# Fitting a nanobody to a DUF4062 domain

A helix, a beta strand and the loops around them form the surface this nanobody covers on its target, a DUF4062 domain-containing protein from Chloroflexota. Every structure and effect on binding here is a model's informed guess, not a measurement.

Target sequence: MPPIRLYVSSSPELAPEREALGRAVASLPVSIGWEIHHTPAPGEPVGEVLPFVASCDLYVAILGADFAAPMGSEWQRAMEGERYVLAFYREGLHSPSAQWVLQQRQVEWEPFTSVGDLEGLLVRRLARVLLDRGERLGLHLEDVEGLLALLAEEGERPDEPDRRRGAGRSGVILGREGPAR

Starting nanobody: QVQLVESGGGSVQAGGSLRLSCAASGSISSLQTMAWFRQAPGKGREGVAVIFNGVPRNDAVKGRFTISQDNAKNTLYLQMNSLKPEDTAMYYCAAIRKGGEIIISPRPEYYDYWGQGTQVTVSS

Co-folded model of the target and the binder:
């Protein structure tokens, strides 16, 4: 069974957030493997990762202070390829380019405040995506049951409000959602 | 250059427990994902548990086995509880070399380094 192919678009200083994504993926109760690629280090060519972006199963954008190069090329390739996008932004100060991207609302951006906050969001959002796309990704019944149990536990937490449920936006469906498709 | 050496195998009666150890040596900073696999007679290698960056994923044994890691000792563990005769197999420690990608998978074809294995035999 082929692995789920995930691309992470983020600037270099967000290594802790990329590691949190790896932990979130590892914690999911599914039997399918993952192949995760990310934005190349500064000075490395982005051209080698763009074919992967164009055909990945999931595209995760993590925005810190800046929408730094080469994220624009990755973003354009994901949009053209109609990839399924999960998008997160760190609360705080944003550069003009980051503000512009967030304001375009091409996708729904969900805020996070800390690496731990993001990790929790990723677990829930990845679980939801896998449930919504399970047949396309080759999930088995046991995988689906585990994901449902994970999300049910989250919904049964004590009465304390979960900021992540009430504050942010979830990702978008793979590909374009417009009527033209 | 990485070497993986398993220990802790042996014979046990059904319902018993064993703890396997895998000592890693060499260029261990070059490793990312580690895992335990098993191979029963006449069968292919099956992923048992996977660990990435301190986070375990336990697949086939529904909570009876627990993978863990001690970075200070460069040792990977597999705690095996409530053992059944069908757990009888050669158990292997394996690791994926760091590259430009992260791979988290129970599939043996992704693993670059392998130990020689330790036998676990569970009698009924």
């Amino acid at each position: 069974m082929p692995p789920i192919r995930l691309y992470v678009s983020s600037s270099p200083e967000l290594a802790p957030e990329r590691e949190a994504l790896g932990r979130a993926v590892a914690s999911l109760p599914v039997s399918i493997g993952w192949e995760i690629h990310h934005t190349p280090a500064p000075g490395e060519p982005v051209g080698e990762v763009l074919p992967f972006v164009a055909s990945c199963d999931l595209y995760v954008a993590i925005l810190g202070a800046d929408f730094a190069a080469p994220m624009g090329s990755e973003w354009q390739r994901a949009m053209e390829g109609e990839r399924y996008v999960l998008a997160f932004y760190r609360e705080g100060l944003h550069s003009p380019s980051a503000q512009w991207v967030l304001q375009q609302r091409q996708v729904e951006w969900e805020p996070f405040t800390s690496v731990g906050d993001l990790e929790g969001l990723l677990v829930r959002r990845l679980a939801r995506v896998l449930l919504d796309r399970g047949e396309r990704l080759g999930l088995h019944l046991e995988d689906v049951e585990g994901l449902l149990a994970l999300l049910a536990e989250e919904g049964e937490r004590p009465d304390e409000p979960d900021r992540r449920r009430g504050a942010g936006r979830s990702g978008v469906i793979l590909g374009r959602e417009g009527p033209a498709r | 250059q990485v070497q993986l050496v398993e220990s802790g195998g042996g014979s046990v009666q059904a319902g018993g427990s064993l703890r396997l150890s895998c000592a890693a040596s060499g260029s261990i900073s070059s490793l990312q994902t580690m895992a335990w696999f098993r191979q029963a007679p006449g069968k292919g290698r099956e992923g048992v548990a996977v660990i990435f960056n301190g986070v375990p994923r336990n697949d086939a044994v529904k909570g009876r086995f627990t993978i863990s890691q001690d970075n200070a000792k460069n040792t990977l563990y597999l705690q095996m509880n409530s053992l059944k005769p069908e757990d009888t197999a050669m158990y292997y420690c394996a690791a994926i070399r760091k590259g430009g990608e992260i791979i988290i998978s129970p599939r043996p074809e992704y693993y670059d380094y392998w130990g020689q294995g330790t036998q676990v035999t569970v009698s009924s």

Numbering runs sequentially along each chain, without an antibody scheme. Residues below 50 named here belong to the target, and the rest to the binder unless stated.

The binder's CDR2 loop rests on the helix around G22, R23 and A26. Its CDR3 loop follows the strand from W34 to H38, with I102 and I104 making backbone hydrogen bonds to it. Each mutant is compared with the template, the best design so far.

## 1. I102K, I104E, P106T and Y110I

Problem: In CDR3, I102 lies against target I36, and I104 against G22, V25 and A26. P106 grazes S31 and G33, while Y110 meets P3. Is this mutant predicted to be better, worse or tied?

Solution: Far worse, with no reliable binding pose. Putting charges on two nonpolar contacts is a plausible cause, though no mutation is tested alone.

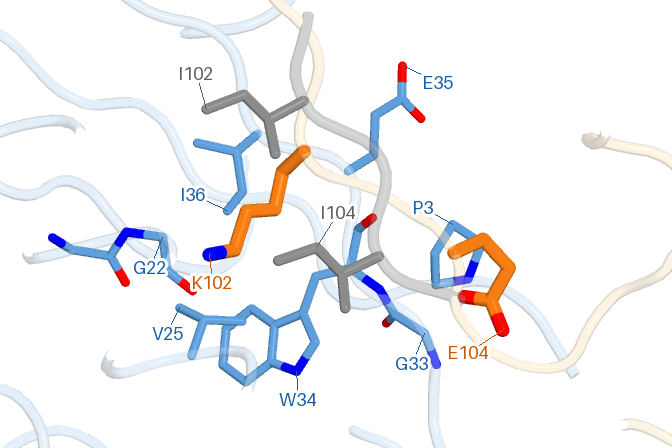
I104E and I102K laid onto the template's pose near target G22, V25, W34 and I36, with old side chains gray, new ones orange and target residues blue. These views use one predicted model apiece and draw its polar contacts as dashes; the text goes by what most predictions agree on, which may be fewer bonds.

## 2. G100D

Problem: G100, in CDR3, only brushes target H38. Is aspartate here predicted to be deleterious to binding?

Solution: No, it is about neutral, and the template stays. D100 hydrogen-bonds to H38 through its backbone but sits near the like-charged E44, so gain and cost may cancel.

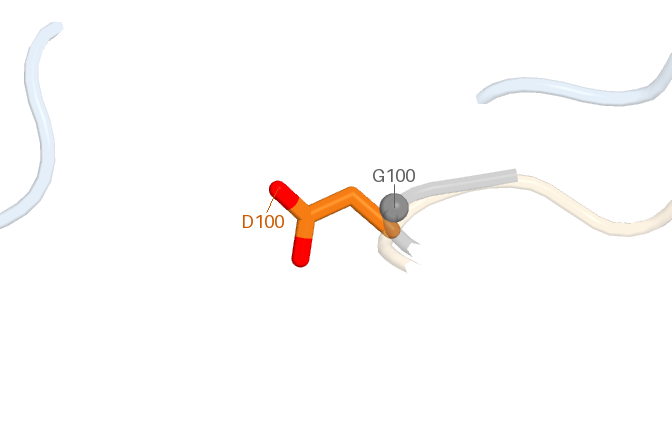
G100D, with no target residue near enough to be drawn.

## 3. V55F, P56S, I96R and E101P

Problem: In CDR2, V55 covers target R23, A26 and S27, and P56 skims A26. In CDR3, I96 has no lasting contact and E101 leans on H37. Is predicted binding stronger or weaker?

Solution: Weaker. P101 reaches both E35 and H37, but F55 keeps only R23, and I104 loses G22. S56 and R96 add nothing. The large ring may fit the helix less well than valine, though the other mutations could contribute.

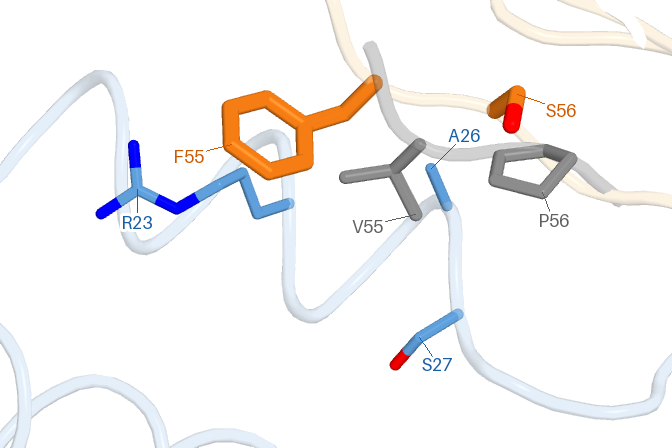
V55F and P56S beside target R23, A26 and S27.

## 4. F52Q, E101W, I103T and I104F

Problem: F52, in CDR2, shares target G22 with I104. E101 contacts H37, and I103 grazes W34. Is computed binding increased, decreased or unchanged?

Solution: Sharply decreased, and the model cannot place the binder with confidence. Both residues covering G22 change together, which may spoil the fit to the helix.

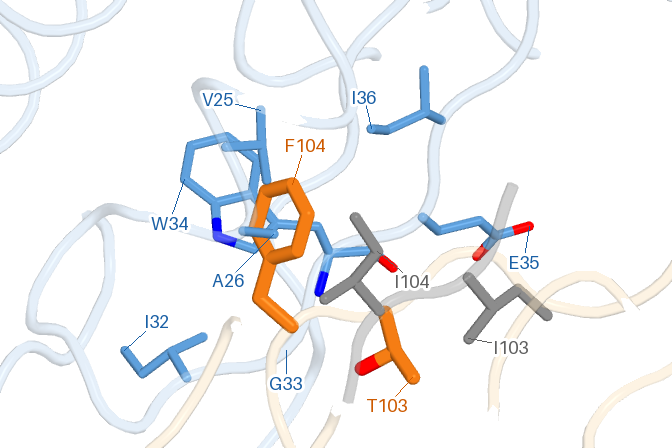
I104F and I103T laid onto the template's pose near target V25, A26, W34 and E35.

## 5. F52H

Problem: Histidine replaces the phenylalanine over target G22 with a smaller, more polar ring. Should we expect the mutant to keep, gain or lose binding?

Solution: It is likely to lose a great deal, and no dependable pose emerges. Glycine leaves an open patch on a helix, which a broad, nonpolar ring probably covers better.

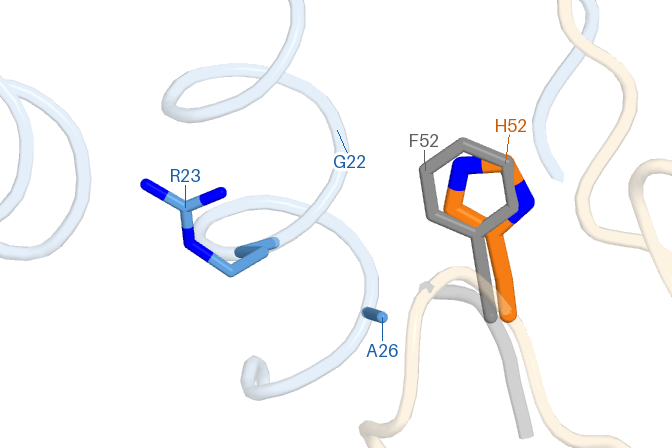
F52H beside target G22, R23 and A26.

## 6. N53T, I102V, S105V and P106A

Problem: N53, in CDR2, rests on target R23, and I102 on I36. S105 and P106 both skim G33. Does the prediction come out better, worse or tied?

Solution: Worse, with an uncertain pose. Shortening I102 may weaken its contact with I36, but the four effects cannot be separated.

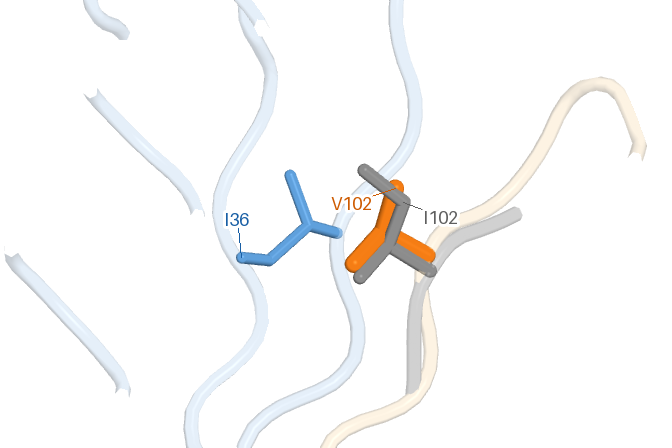
I102V beside target I36.

## 7. N53A

Problem: Alanine removes the amide from N53, which lies against target R23. Is that deleterious in the model?

Solution: No, it is strongly advantageous, and this mutant becomes the template. A53 keeps R23 and also meets E19. A small side chain probably lets CDR2 settle closer between these long, charged residues.

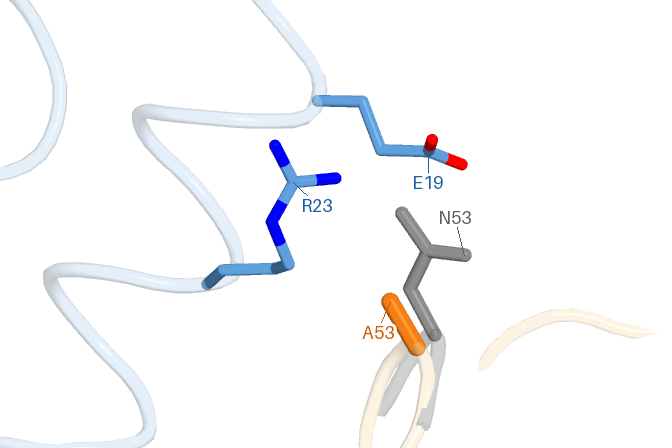
N53A beside target E19 and R23.

## 8. F52M

Problem: In the new template, F52 touches target E19 as well as G22. With methionine there, is binding predicted to be stronger or weaker?

Solution: Much weaker, without a trustworthy pose. Methionine is nonpolar but flexible, while histidine is flat but polar. Together, the two results suggest that this site wants both a ring and a nonpolar surface.

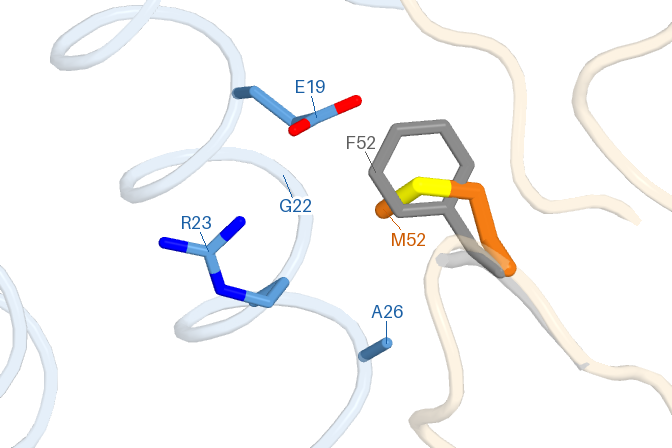
F52M laid onto the template's pose near target E19, G22, R23 and A26.

## 9. A53W, V55I, G100H and I104Q

Problem: A53, V55 and I104 all contact the target helix, and G100 now has a backbone hydrogen bond to H38. Do these mutations increase, decrease or preserve modelled binding?

Solution: They decrease it greatly, leaving the pose unresolved. Tryptophan may crowd the space that suits alanine, and glutamine puts a polar group on a nonpolar patch. Either could be responsible.

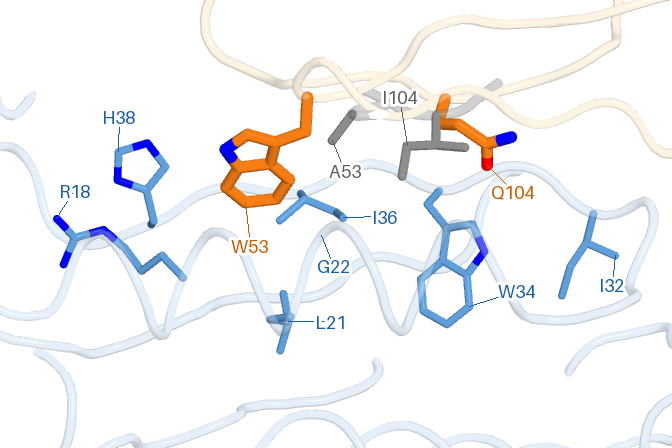
I104Q and A53W among target R18, L21, G22, W34 and I36.

## 10. P56R, D59T, I103V and P106K

Problem: I103 rests on target E35. The others make only glancing contact: P56 with A26, D59 with V30 and S31, and P106 with S31 and G33. Is the mutant expected to keep, gain or lose binding?

Solution: It is expected to lose heavily, and no convincing pose appears. These mostly light contacts do not explain the loss. Replacing two prolines may loosen the loops.

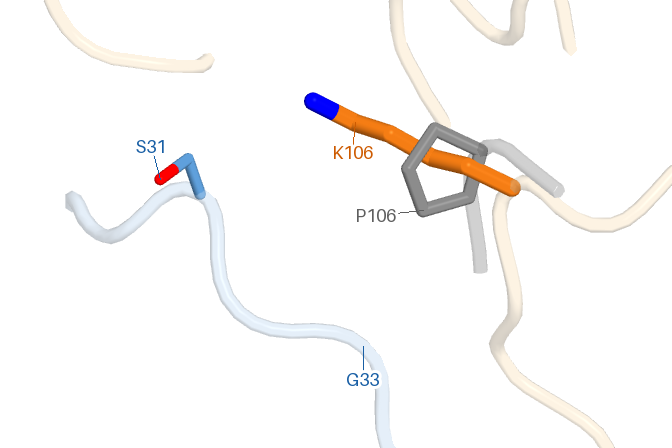
P106K beside target S31 and G33.

## 11. V55I, S105A, R107K and Y110W

Problem: V55 spans target R23, A26 and S27. In CDR3, S105 grazes G33, R107 grazes M1, and Y110 skims P3 and E35. Is the forecast better, worse or a tie?

Solution: Worse. W110 settles on P3 and P106 gains I32, while A105 changes little and K107 has no lasting contact. On the helix, I55 loses S27, A53 loses R23 and I104 loses G22. Those losses apparently outweigh the gains on the target's loops.

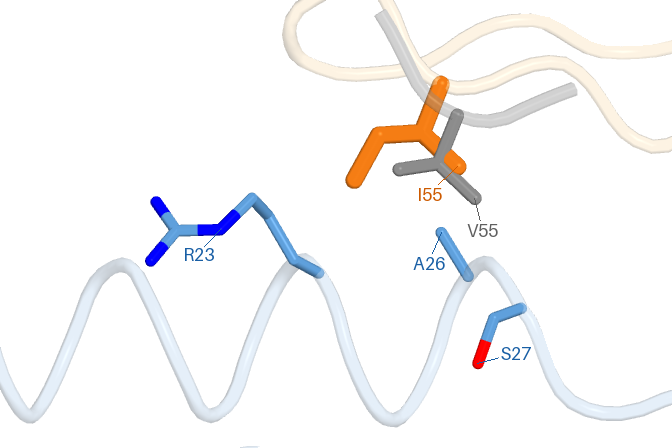
V55I beside target R23, A26 and S27.

## 12. I102L

Problem: I102 meets target I36 through both side chain and backbone. Is its isomer, leucine, predicted to be deleterious?

Solution: Yes, severely, and the model finds no secure pose. Size and nonpolar character are preserved, so shape probably matters. Isoleucine's branch near the backbone also favors the extended form needed for strand pairing.

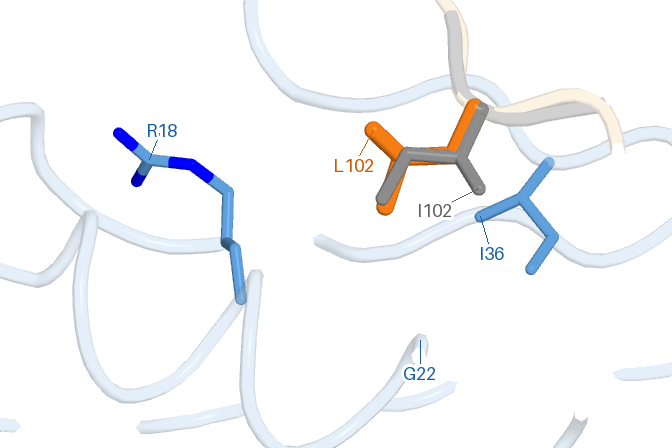
I102L beside target R18, G22 and I36.

## 13. S105T

Problem: S105 only brushes target G33. Threonine keeps its hydroxyl and adds a methyl group. Is computed binding stronger or weaker?

Solution: Stronger, and this becomes the template. T105 hydrogen-bonds to the backbone of W34, perhaps because branching holds its hydroxyl in place. F52 gains R23 and I102 gains R18. In exchange, E101 loosens from H37, I103 leaves E35, and I102 loses its backbone bond to I36.

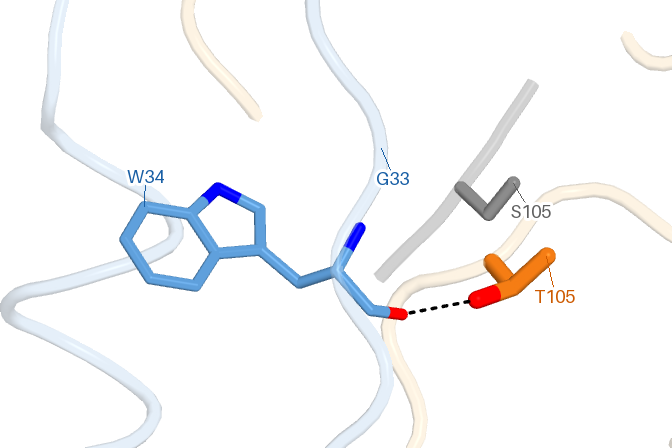
S105T beside target G33 and W34.

## 14. G100D

Problem: Aspartate returns at position 100, this time in a template where glycine already has a backbone bond to target H38. Is predicted binding increased, decreased or unchanged?

Solution: Greatly decreased. The H38 bond survives, E101 regains H37, and the backbone bonds from I102 and I104 to the strand return. However, F52 loses E19 and R23, and I102 loses R18. Weaker helix contact may be the cost, and a mutation's effect evidently depends on its template.

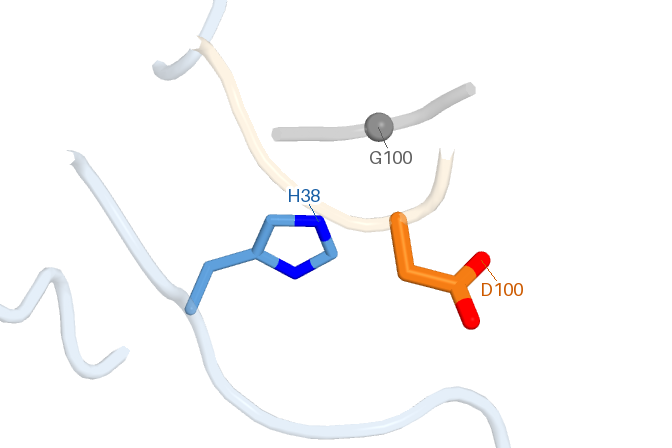
G100D near target H38, with the template laid onto the mutant's pose.

## 15. G100L

Problem: Leucine now replaces the same glycine next to target H38. Is the mutant likely to keep, gain or lose binding?

Solution: It is predicted to lose a lot. L100 keeps the H38 bond and reaches E44 and P45, and the strand's backbone bonds return. But the binder shifts: F52 and A53 both lose E19, and F52 loses R23. The added contacts may draw CDR2 away from its best position.

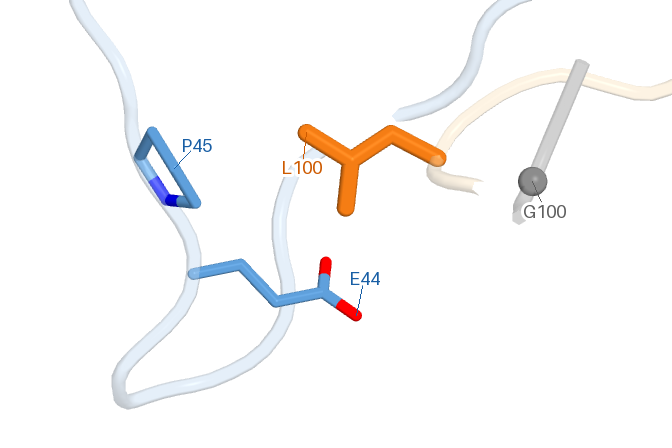
G100L near target E44 and P45, with the template laid onto the mutant's pose.

## 16. N58W, G100K, I104Q and T105F

Problem: N58, in CDR2, hydrogen-bonds to the backbone of target A26 and S27 and contacts L28 and P29. G100 bonds to H38, I104 covers V25, A26 and W34, and T105 bonds to W34. Does the model rate this mutant better, worse or tied?

Solution: Far worse. The binder moves, W58 and F105 find no stable partner, K100 meets H37, and Q104 ends up at P3. F52 and A53 also lose E19. Too many anchors probably go at once.

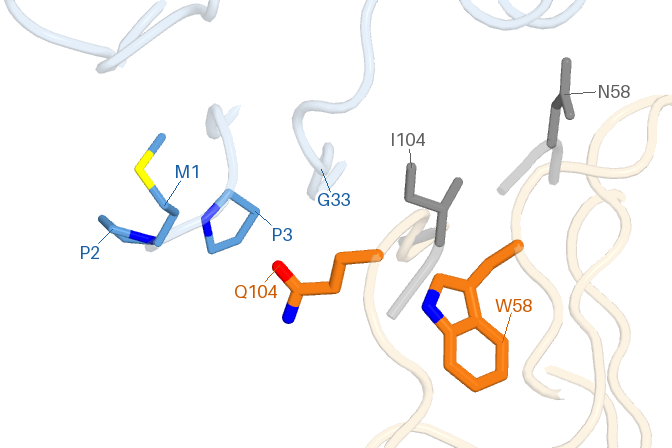
I104Q and N58W with target M1, P2, P3 and G33, the template laid onto the mutant's pose.

## 17. P56G, G100N, E101P and I103Y

Problem: P56 skims target A26, and G100 bonds to H38. E101 only brushes I36 through H38, and I103 has no lasting contact. Is this set predicted to be deleterious?

Solution: No, it is advantageous, and it becomes the template. N100 rests on H38 and bonds to its backbone, P101 covers E35 and H37, and Y103 meets E35. G56 still just skims A26. As the pose shifts, I102 and I104 regain their backbone bonds and R107 bonds to M1, while F52 loses R23 and I102 loses side-chain contact with R18 and I36.

Fuller coverage of the strand may explain the gain. No single mutation earns the credit, and E101P also appears in the weaker third mutant.

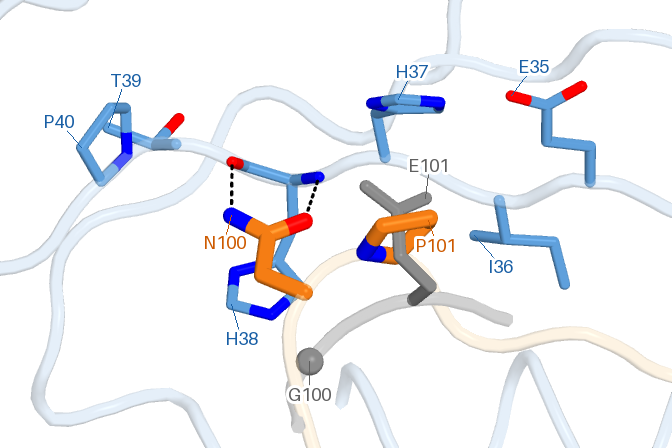
G100N and E101P along target E35 through P40, with the template laid onto the mutant's pose.

## 18. A53S

Problem: Serine adds a hydroxyl to A53, between target E19 and R23. Is modelled binding stronger or weaker?

Solution: Neither; it is about equal, so alanine stays. S53 hydrogen-bonds to both residues, F52 regains R23, and binder K62 forms a salt bridge with target E142. The new polar bonds may only repay the cost of displacing water.

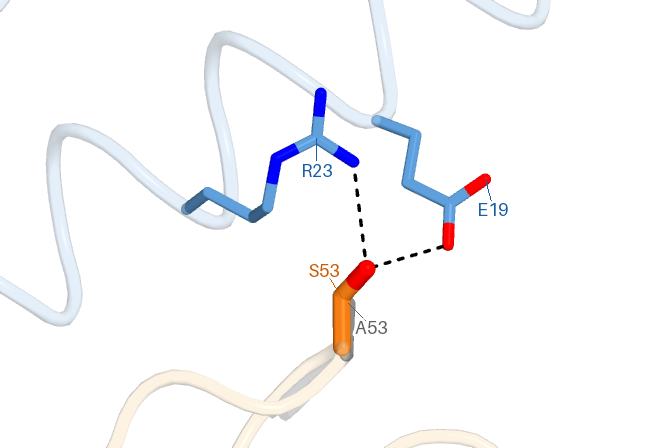
A53S beside target E19 and R23.

## What this target wants

The best design is mutant 17, carrying N53A, P56G, G100N, E101P, I103Y and S105T. It is predicted to bind far better than the start, with a confidently modelled interface.

Final nanobody: QVQLVESGGGSVQAGGSLRLSCAASGSISSLQTMAWFRQAPGKGREGVAVIFAGVGRNDAVKGRFTISQDNAKNTLYLQMNSLKPEDTAMYYCAAIRKGNPIYITPRPEYYDYWGQGTQVTVSS

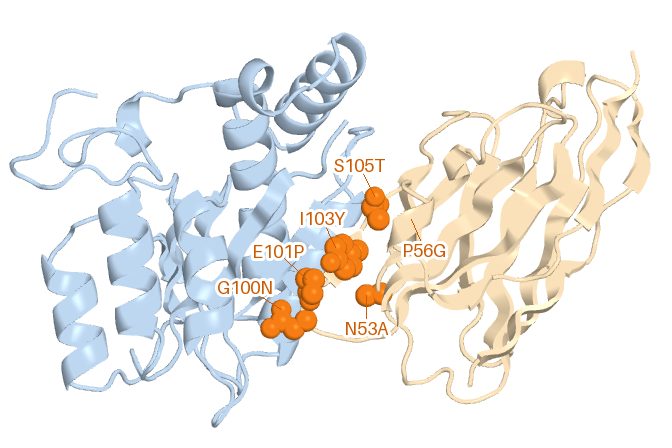
The final complex, with the target pale blue, the binder pale orange and the mutated side chains as orange spheres.

On the helix, the predictions favor phenylalanine at 52 over G22 and a small residue, alanine or serine, at 53 beside E19 and R23. V55 and I104 add compact nonpolar cover around A26, though their replacements are only tested in groups. R57 bonds to the backbone of the neighboring loop at V30 and I32.

On the strand, they favor isoleucine at 102, threonine over serine at 105, and a CDR3 that pairs with W34 and I36 through its backbone. N100, P101 and Y103 cover E35, H37 and H38, and are supported only as a set, together with G56.

The predictions argue against even conservative swaps at 52 and 102, against aspartate or leucine at 100 in the improved loop, and, less directly, against bulk at 53 or polar side chains at 104. Above all, they disfavor gaining contacts elsewhere at the cost of the fit to the helix.